The target is an HPt domain-containing protein from a Marinilabiliales bacterium.

Target sequence: MDRQTKIVDLTYLKSMSEGNDELIKEMIDIFKKQIPEFLTEMNSFYEQGKFESLGALAHKAKSSVYIMGMSDLAAKLKDFELLAKKGEKQETYPNYIKEFEKSCAAAIDELDQLFS

Starting antibody Fv, numbered sequentially along each chain: VH: QVQLVQSGAEVKKPGSSVKVSCKASGGSVYLGAVSWVRQAPGQGLEWMGWIFAVFGQENYAQKFQGRVIITADESSNTAYMELNSLKSEDTAVYYCAKAIYILYKEDGETKTKYEEIWGQGTMVTVSS VL: DIVLTQTPLSLPVSLGDQASISCRSSQSLLYSNGNNYLHWYLQKPGQSPKLLIYKASDRASGVPDRFSGSGSGTDFTLKISRVEAEDLGVYFCSQNILLRTQTFGAGTKLELK

Predicted structure:
């Protein structure tokens, strides 16, 4: 069931959890709770012009999506982190945040279908 | 390739606190659990707690609940264990340990290799 | 709380002997996925502990074939087919069946007669 996801790949999470389904489900629930917190803080730092903090937050978000096997999103968050820490191409930051939101919403939908 | 290097030995008075650091190189303290284990002189291993920083999760052995704080700082790639209200029985070597999961492909399938790395230990002596 | 009881606490051997160390758990360590969450560590004198066996029977990377783990549920055994000088030290079993806590057995000291 969990091997057929298009957005997530749970191989890493299963290894970290040593194959324990209850721990896997709990980590997924924590991931779901993190996403709105990341989005709230990303938008706040962007609005305040705190771009170094925004970059650090993008780095943390990258770690979370990496564990969920979201390699393409992790790569985009790495680009965002590097740009934000330099304060470069600031007009692109809302698009990075939007892409993060969209990809995570799709990932959560997949996870809900797997683990309702 | 992953290494954990701990802070140096400390001598403390009863009632004080100690904070031991565990700096990782070649890996991330955020991408796996970091555990803290202590060993009193001539005695066995005693698990103190663990942190899974990427998910903001930590858990402590019942014996240490309320006295131990385990944290991680992603920017310095360092985990910390702070033990408060020290007593003479807290004299021990304190270890950090980290599980390492290496993803690789074999015959088109993603697989993992498990490793466990321990720091060198930090002697904490509590005496008047 | 899950208690691990190791026997013997001290195991005198000659080099070349077979050695066997037991670990008994107060509760089953067999999870519904078929895994036993019981692990074995060796701590050589003056060194940090090193993982030998995980999930009852899987050798960690670099661990020689003379080490083998067996058992299921509550009873587990670590065997060394031919003891070498580098095998001397203290062996600990450990469990993490609930994954949020870990406990260790008291240790078995493997030492020369």
């Amino acid at each position: 069931m969990d091997r057929q996801t298009k957005i997530v790949d749970l191989t890493y999470l299963k290894s970290m959890s040593e194959g324990n389904d209850e721990l896997i489900k709990e980590m997924i629930d924590i991931f779901k709770k993190q996403i709105p917190e990341f989005l709230t803080e990303m938008n706040s730092f962007y609005e305040q012009g705190k771009f170094e903090s925004l970059g650090a937050l993008a780095h943390k978000a990258k770690s979370s999506v990496y564990i969920m096997g979201m390699s393409d999103l992790a790569a985009k968050l790495k680009d965002f982190e590097l740009l934000a820490k330099k304060g470069e191409k600031q007009e692109t930051y809302p698009n990075y945040i939007k892409e993060f939101e969209k990809s995570c919403a799709a990932a959560i939908d997949e996870l809900d279908q797997l683990f309702s | 390739q992953v290494q954990l290097v701990q802070s140096g030995a400390e001598v403390k008075k009863p009632g004080s606190s100690v904070k031991v650091s565990c700096k990782a190189s070649g890996g991330s303290v955020y991408l796996g659990a970091v555990s803290w284990v202590r060993q009193a002189p001539g005695q066995g291993l005693e698990w103190m707690g663990w942190i899974f920083a990427v998910f903001g999760q930590e858990n402590y052995a019942q014996k240490f609940q309320g006295r131990v704080i385990i944290t991680a700082d992603e920017s310095s790639n360092t985990a910390y264990m702070e033990l408060n209200s020290l007593k003479s029985e807290d004299t021990a070597v304190y270890y950090c340990a980290k599980a390492i999961y290496i993803l690789y492909k074999e015959d088109g399938e993603t697989k993992t290799k498990y490793e466990e790395i321990w720091g060198q230990g930090t002697m904490v002596t509590v005496s008047s | 709380d899950i208690v691990l009881t190791q026997t013997p606490l001290s195991l005198p051997v000659s080099l070349g002997d077979q050695a066997s160390i037991s670990c008994r758990s107060s509760q089953s360590l067999l999870y519904s996925n078929g895994n036993n969450y019981l692990h074995w560590y060796l701590q050589k004198p003056g060194q940090s502990p090193k993982l030998l066996i995980y999930k009852a029977s899987d050798r960690a990377s670099g661990v020689p074939d003379r080490f083998s783990g067996s058992g299921s549920g509550t009873d587990f055994t670590l065997k060394i087919s031919r003891v070498e000088a580098e095998d001397l030290g203290v062996y600990f079993c450990s469990q993490n069946i609930l994954l949020r806590t870990q406990t260790f057995g008291a240790g078995t000291k493997l030492e020369l007669k």

Every structure and every change in binding described here comes from a computer model, with nothing measured at the bench.

## Light-chain Asn35 to Tyr

Light-chain Asn35, in CDR-L1, only grazes target Glu18. What happens when it becomes a much larger Tyr?

Prediction: The mutant is more likely to bind than the starting design, by the model, and becomes the baseline.

Tyr35 also just brushes Glu18, so the contacts do not explain the gain.

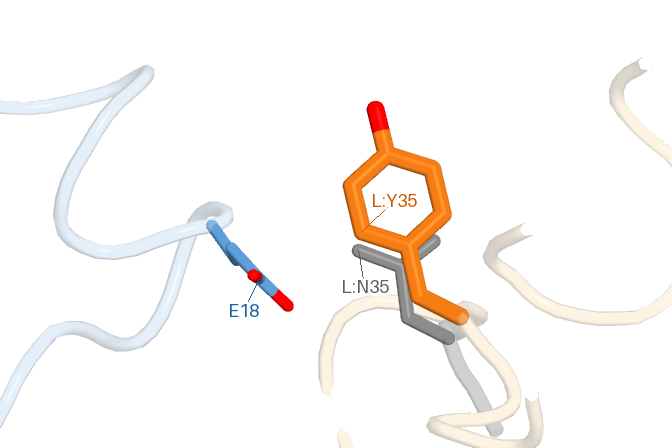
Light-chain Asn35 to Tyr beside target Glu18, with the old side chain gray, the new one orange and the target's residues blue. Only one of the repeated predictions is pictured each time, with dashes for its possible hydrogen bonds; a bond that most other predictions lack is treated as absent in the text.

## Light-chain Leu99 to His

In CDR-L3, light-chain Leu99 rests against target Glu18, Asn20 and Leu23. Would a polar His suit this partly polar patch?

Prediction: The model finds binding about as likely as before, and the baseline keeps Leu.

His99 touches the same residues and hydrogen-bonds to Asn20, while heavy-chain Phe55 gains contact with target Met68. The new bond may only repay the cost of taking polar groups out of water.

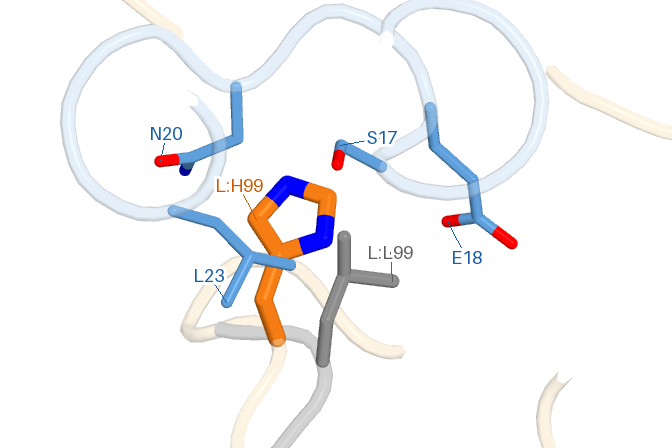
Light-chain Leu99 to His, with target Ser17, Glu18, Asn20 and Leu23.

## Heavy-chain Thr110 to Pro

Heavy-chain Thr110, in CDR-H3, lies against target Thr11. How does the loop take a rigid Pro here?

Prediction: By the model, this mutant is less likely to bind. Thr stays.

Pro110 still meets Thr11, but heavy-chain Val54 loses touch with target Ser64. Proline restricts the backbone and has no amide hydrogen, so it may shift how the antibody sits.

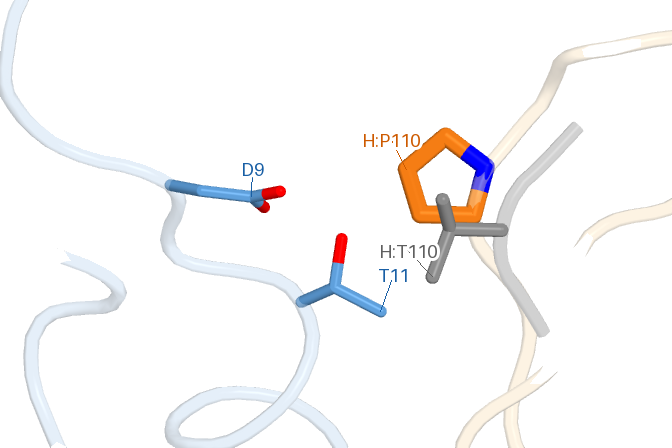
Heavy-chain Thr110 to Pro, near target Asp9 and Thr11.

## Heavy-chain Thr112 to Arg

Further along CDR-H3, heavy-chain Thr112 nestles against target Ser15 and hydrogen-bonds to it. What does a long, charged Arg do in its place?

Prediction: Binding becomes less likely in the model, so the swap is dropped.

Arg112 hardly reaches Ser15. Heavy-chain Tyr101 and Tyr114 gain hydrogen bonds to the target's Ser15 backbone and Glu18, respectively. However, heavy-chain Tyr101 and Leu103 leave target Tyr12, and heavy-chain Val54 leaves target Ser64. Arg probably disrupts a close fit that the small Thr allows.

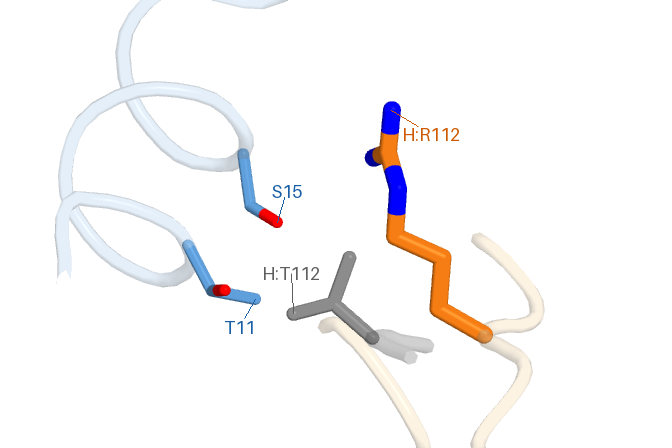
Heavy-chain Thr112 to Arg, with target Thr11 and Ser15.

## Light-chain Tyr31 to Lys

Light-chain Tyr31, in CDR-L1, leans on target Asn20, in a loop with acidic residues nearby. How does a positive Lys compare?

Prediction: The Lys mutant is less likely to bind, by the model, and Tyr remains.

Lys31 keeps the Asn20 contact and forms a salt bridge with target Glu22, while heavy-chain Thr110 loses target Thr11. An exposed salt bridge competes with water and may be worth less than the ring's broad surface.

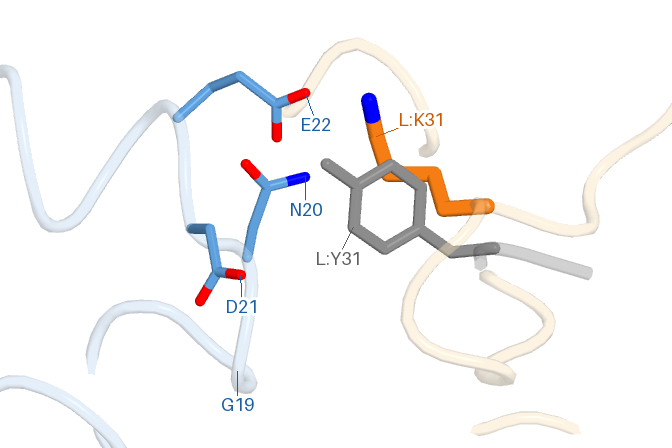
Light-chain Tyr31 to Lys, beside target Gly19, Asn20, Asp21 and Glu22.

## Light-chain Tyr37 to Asn

Light-chain Tyr37, also in CDR-L1, presses on target Glu18 and hydrogen-bonds to its backbone. What follows from shortening it to Asn?

Prediction: The model rates this mutant more likely to bind. It is the new baseline and carries Tyr35 forward.

Asn37 has no lasting contact with the target, but the interface rearranges. Heavy-chain Val54 gains a backbone hydrogen bond to target Ser64, heavy-chain Leu103 reaches target Thr11, and light-chain Leu98 reaches target Met16. Meanwhile, heavy-chain Tyr101, Thr110 and Thr112 lose their respective links to target Tyr12, Thr11 and Ser15, the last a hydrogen bond. Removing the ring may let the antibody settle more comfortably.

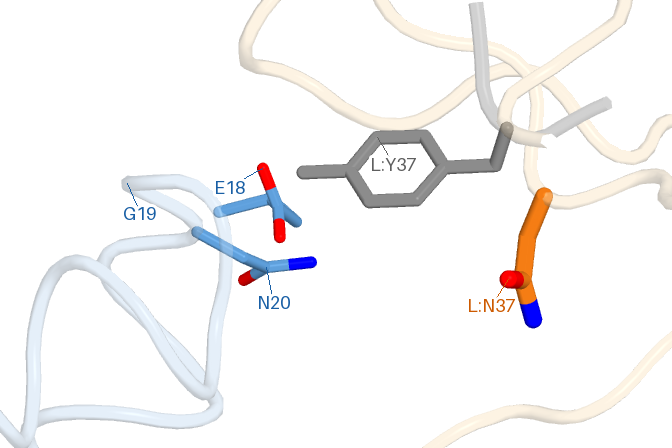
Light-chain Tyr37 to Asn, with target Glu18, Gly19 and Asn20.

## Heavy-chain Phe55 to Leu

Heavy-chain Phe55, in CDR-H2, sits on a hydrophobic patch formed by target Met27, Ile30 and Ile67. Does the patch prefer this ring or a smaller Leu?

Prediction: With Leu, the antibody is more likely to bind, by the model. The swap joins the baseline.

Leu55 holds Met27 and Ile30 but gives up Ile67, and heavy-chain Val54 loses its bond to target Ser64. Those losses cannot explain a gain; perhaps Leu's shape simply fits the helical surface better.

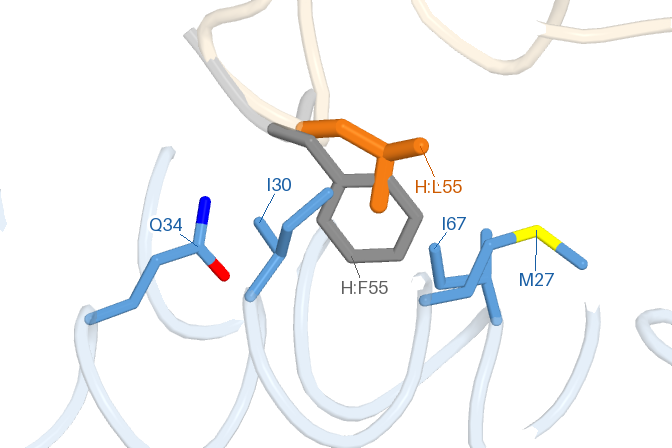
Heavy-chain Phe55 to Leu, among target Met27, Ile30, Gln34 and Ile67.

## Light-chain Arg100 to Ile

Light-chain Arg100, in CDR-L3, forms a salt bridge with target Glu26. What if it becomes a hydrophobic Ile?

Prediction: The mutant is far less likely to bind, by the model. The baseline keeps Arg.

Ile100 makes no stable target contact. Light-chain Asn33 and Tyr35 lose a hydrogen bond and a packing contact at target Glu18, and heavy-chain Tyr101 loses its bond to the target Met16 backbone. New contacts with target Gly19 and Ile67 evidently do not compensate. The salt bridge may help hold the wider interface in place.

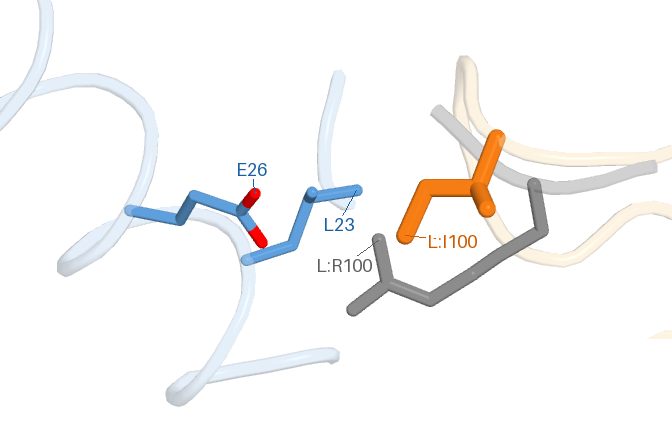
Light-chain Arg100 to Ile, near target Leu23 and Glu26.

## Heavy-chain Tyr101 to Met

Heavy-chain Tyr101, in CDR-H3, covers target Ser15 and Met16 and hydrogen-bonds to the Met16 backbone. How does a flexible Met fare instead?

Prediction: The modelled likelihood of binding is essentially unchanged, and Tyr is retained.

Met101 covers both residues without the hydrogen bond. This suggests that filling the space matters more here than the hydroxyl does.

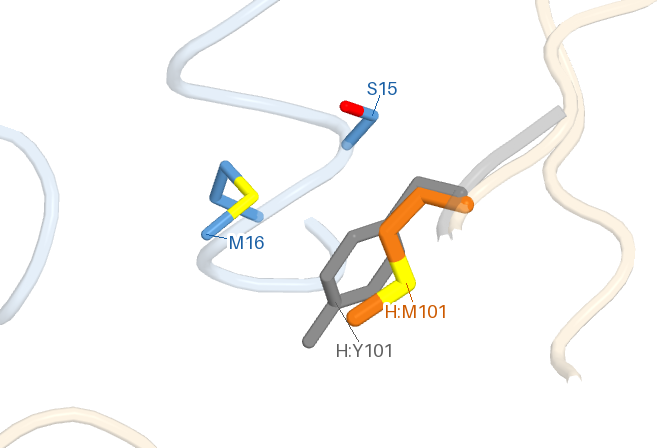
Heavy-chain Tyr101 to Met, against target Ser15 and Met16.

## Light-chain Asn33 to Ser

In the baseline, light-chain Asn33 of CDR-L1 hydrogen-bonds to the backbone of target Glu18. Can a shorter Ser do the same job?

Prediction: This mutant is probably less likely to bind, by the model, so Asn stays.

Ser33 keeps the bond and adds contact with target Gly19, but light-chain Lys55 loses its salt bridge to Glu18. The shorter side chain may hold the target loop in a position less suited to that pairing.

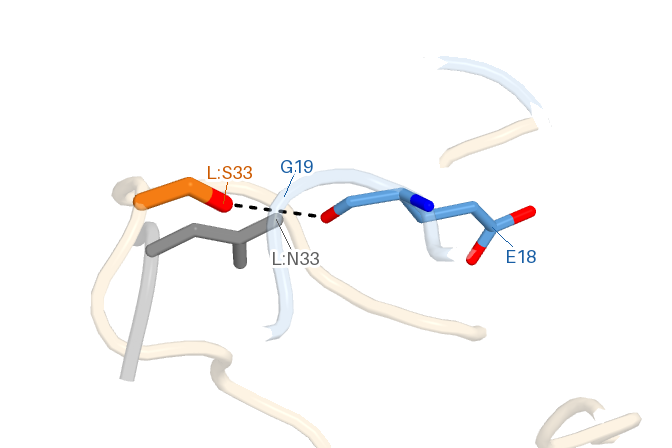
Light-chain Asn33 to Ser near target Glu18 and Gly19, with the old binder laid onto the new pose.

## Light-chain Arg100 to Gln

Light-chain Arg100 pairs with the negative charge of target Glu26. Is Gln, polar but neutral, an adequate substitute?

Prediction: Gln leaves the antibody less likely to bind in the model, and is not adopted.

Gln100 finds no steady partner on the target. The setback is smaller than with Ile, but polarity alone appears unable to replace Arg's charge and reach.

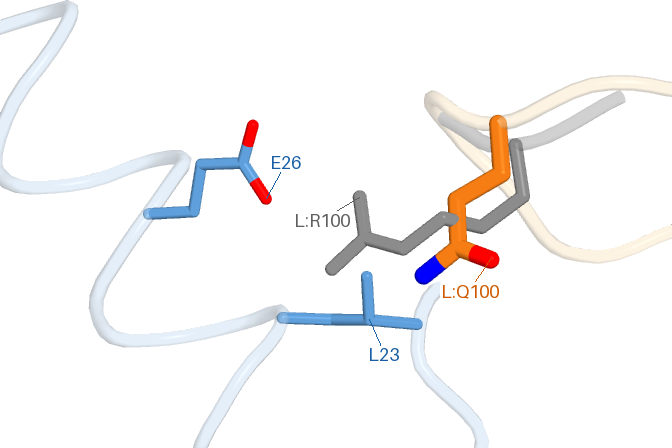
Light-chain Arg100 to Gln, with target Leu23 and Glu26.

## Heavy-chain Leu55 to Ile

Heavy-chain Leu55 lies on target Met27 and Ile30. What changes with its isomer, Ile?

Prediction: The model considers the Ile mutant less likely to bind. Leu remains in the baseline.

Ile55 touches the same residues, while target Met27 gains heavy-chain Phe52 and loses light-chain Leu98. Ile branches closer to the backbone, which may disturb the surrounding packing. Since Leu outperforms both Phe and Ile, shape seems to matter beyond hydrophobicity.

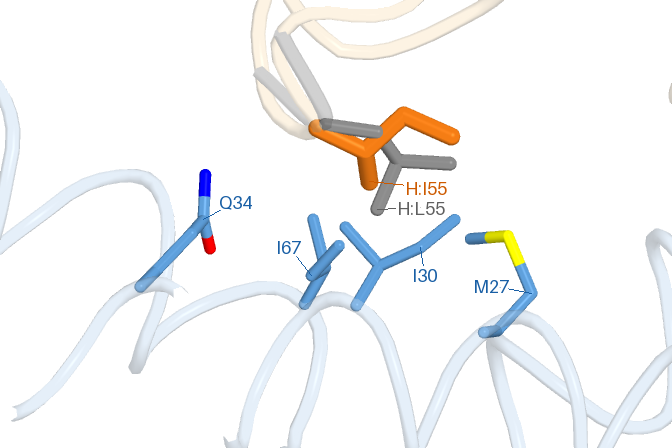
Heavy-chain Leu55 to Ile, among target Met27, Ile30, Gln34 and Ile67.

## Light-chain Lys55 to Glu

Light-chain Lys55, in CDR-L2, lies alongside target Glu18 and forms a salt bridge with it. What does reversing the charge do?

Prediction: By the model, the mutant is much less likely to bind, and Lys is kept.

Glu55 still touches Glu18, now placing negative charges side by side. Repulsion in place of attraction is the likely cause, and a new contact between heavy-chain Leu55 and target Ile67 does not offset it.

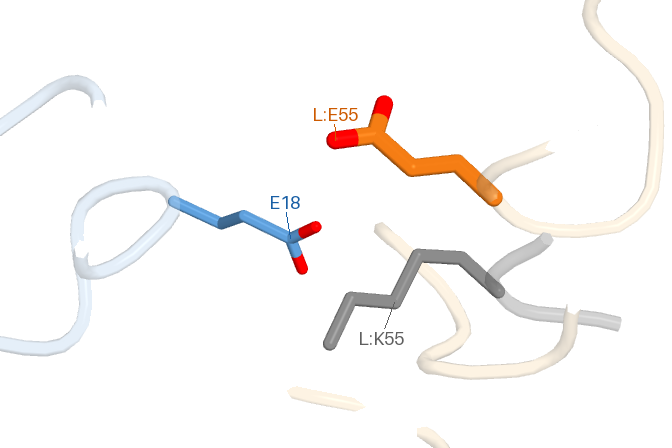
Light-chain Lys55 to Glu, beside target Glu18.

## Light-chain Arg100 to His

Consider again the salt bridge from light-chain Arg100 to target Glu26. Could His, which can donate a hydrogen bond, stand in?

Prediction: The His mutant is less likely to bind, according to the model. Arg stays.

His100 does hydrogen-bond to Glu26, and heavy-chain Val54 and Leu55 regain their links to target Ser64 and Ile67. But light-chain Leu99 leaves Glu26, and heavy-chain Tyr101 loses its bond to the target Met16 backbone. His is shorter and mostly neutral, so its result agrees with Ile and Gln in suggesting that this site needs a long, positive side chain.

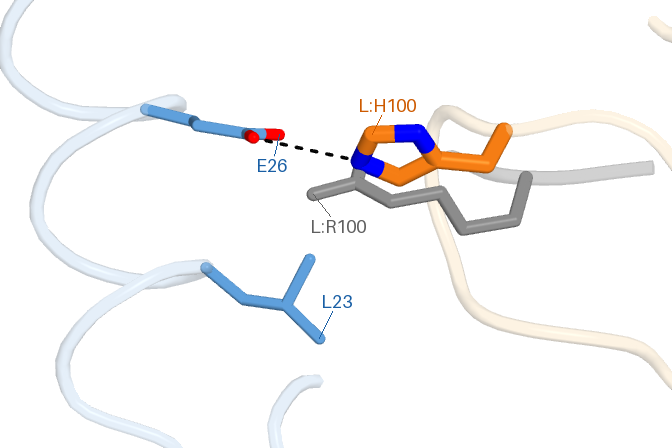
Light-chain Arg100 to His, near target Leu23 and Glu26.

## What this target wants

The best design combines light-chain Asn35 to Tyr, light-chain Tyr37 to Asn and heavy-chain Phe55 to Leu. By the model, it is far more likely to bind than the starting antibody, and its interface is predicted with confidence.

Final sequence: VH: QVQLVQSGAEVKKPGSSVKVSCKASGGSVYLGAVSWVRQAPGQGLEWMGWIFAVLGQENYAQKFQGRVIITADESSNTAYMELNSLKSEDTAVYYCAKAIYILYKEDGETKTKYEEIWGQGTMVTVSS VL: DIVLTQTPLSLPVSLGDQASISCRSSQSLLYSNGYNNLHWYLQKPGQSPKLLIYKASDRASGVPDRFSGSGSGTDFTLKISRVEAEDLGVYFCSQNILLRTQTFGAGTKLELK

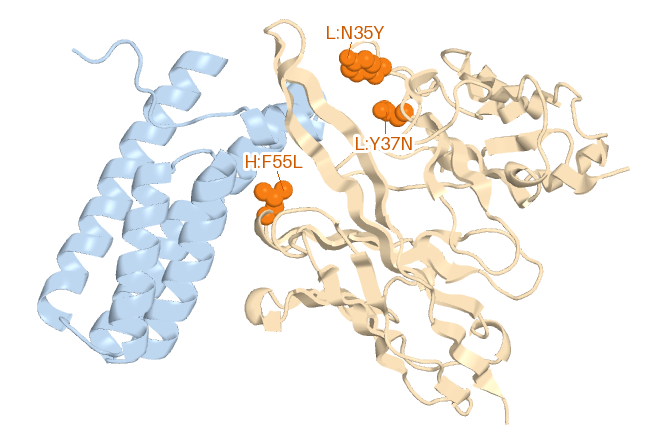
The whole final complex, with the target pale blue, the binder pale orange and the side chains that differ from the start as orange spheres.

The predictions favor positive partners for the target's acidic residues: light-chain Lys55 for Glu18 and light-chain Arg100 for Glu26. Around target Glu18, they also favor light-chain Tyr35, the smaller Asn at light-chain 37, and probably Asn at light-chain 33. Tyr is preferred to Lys at light-chain 31.

On target Met27 and Ile30, they favor Leu at heavy-chain 55. Heavy-chain 101 accepts Tyr or Met over target Ser15 and Met16, and light-chain 99 accepts Leu or His. Heavy-chain Leu31, Val54 and Glu74 hydrogen-bond to target Tyr12, Gln34 and His59, respectively, but go untested.

The predictions argue most strongly against a negative charge facing target Glu18 or a hydrophobic Ile facing target Glu26. They also disfavor Gln or His at light-chain 100, Pro at heavy-chain 110 and Arg at heavy-chain 112. Throughout, they reward the fit of the whole interface over any added contact.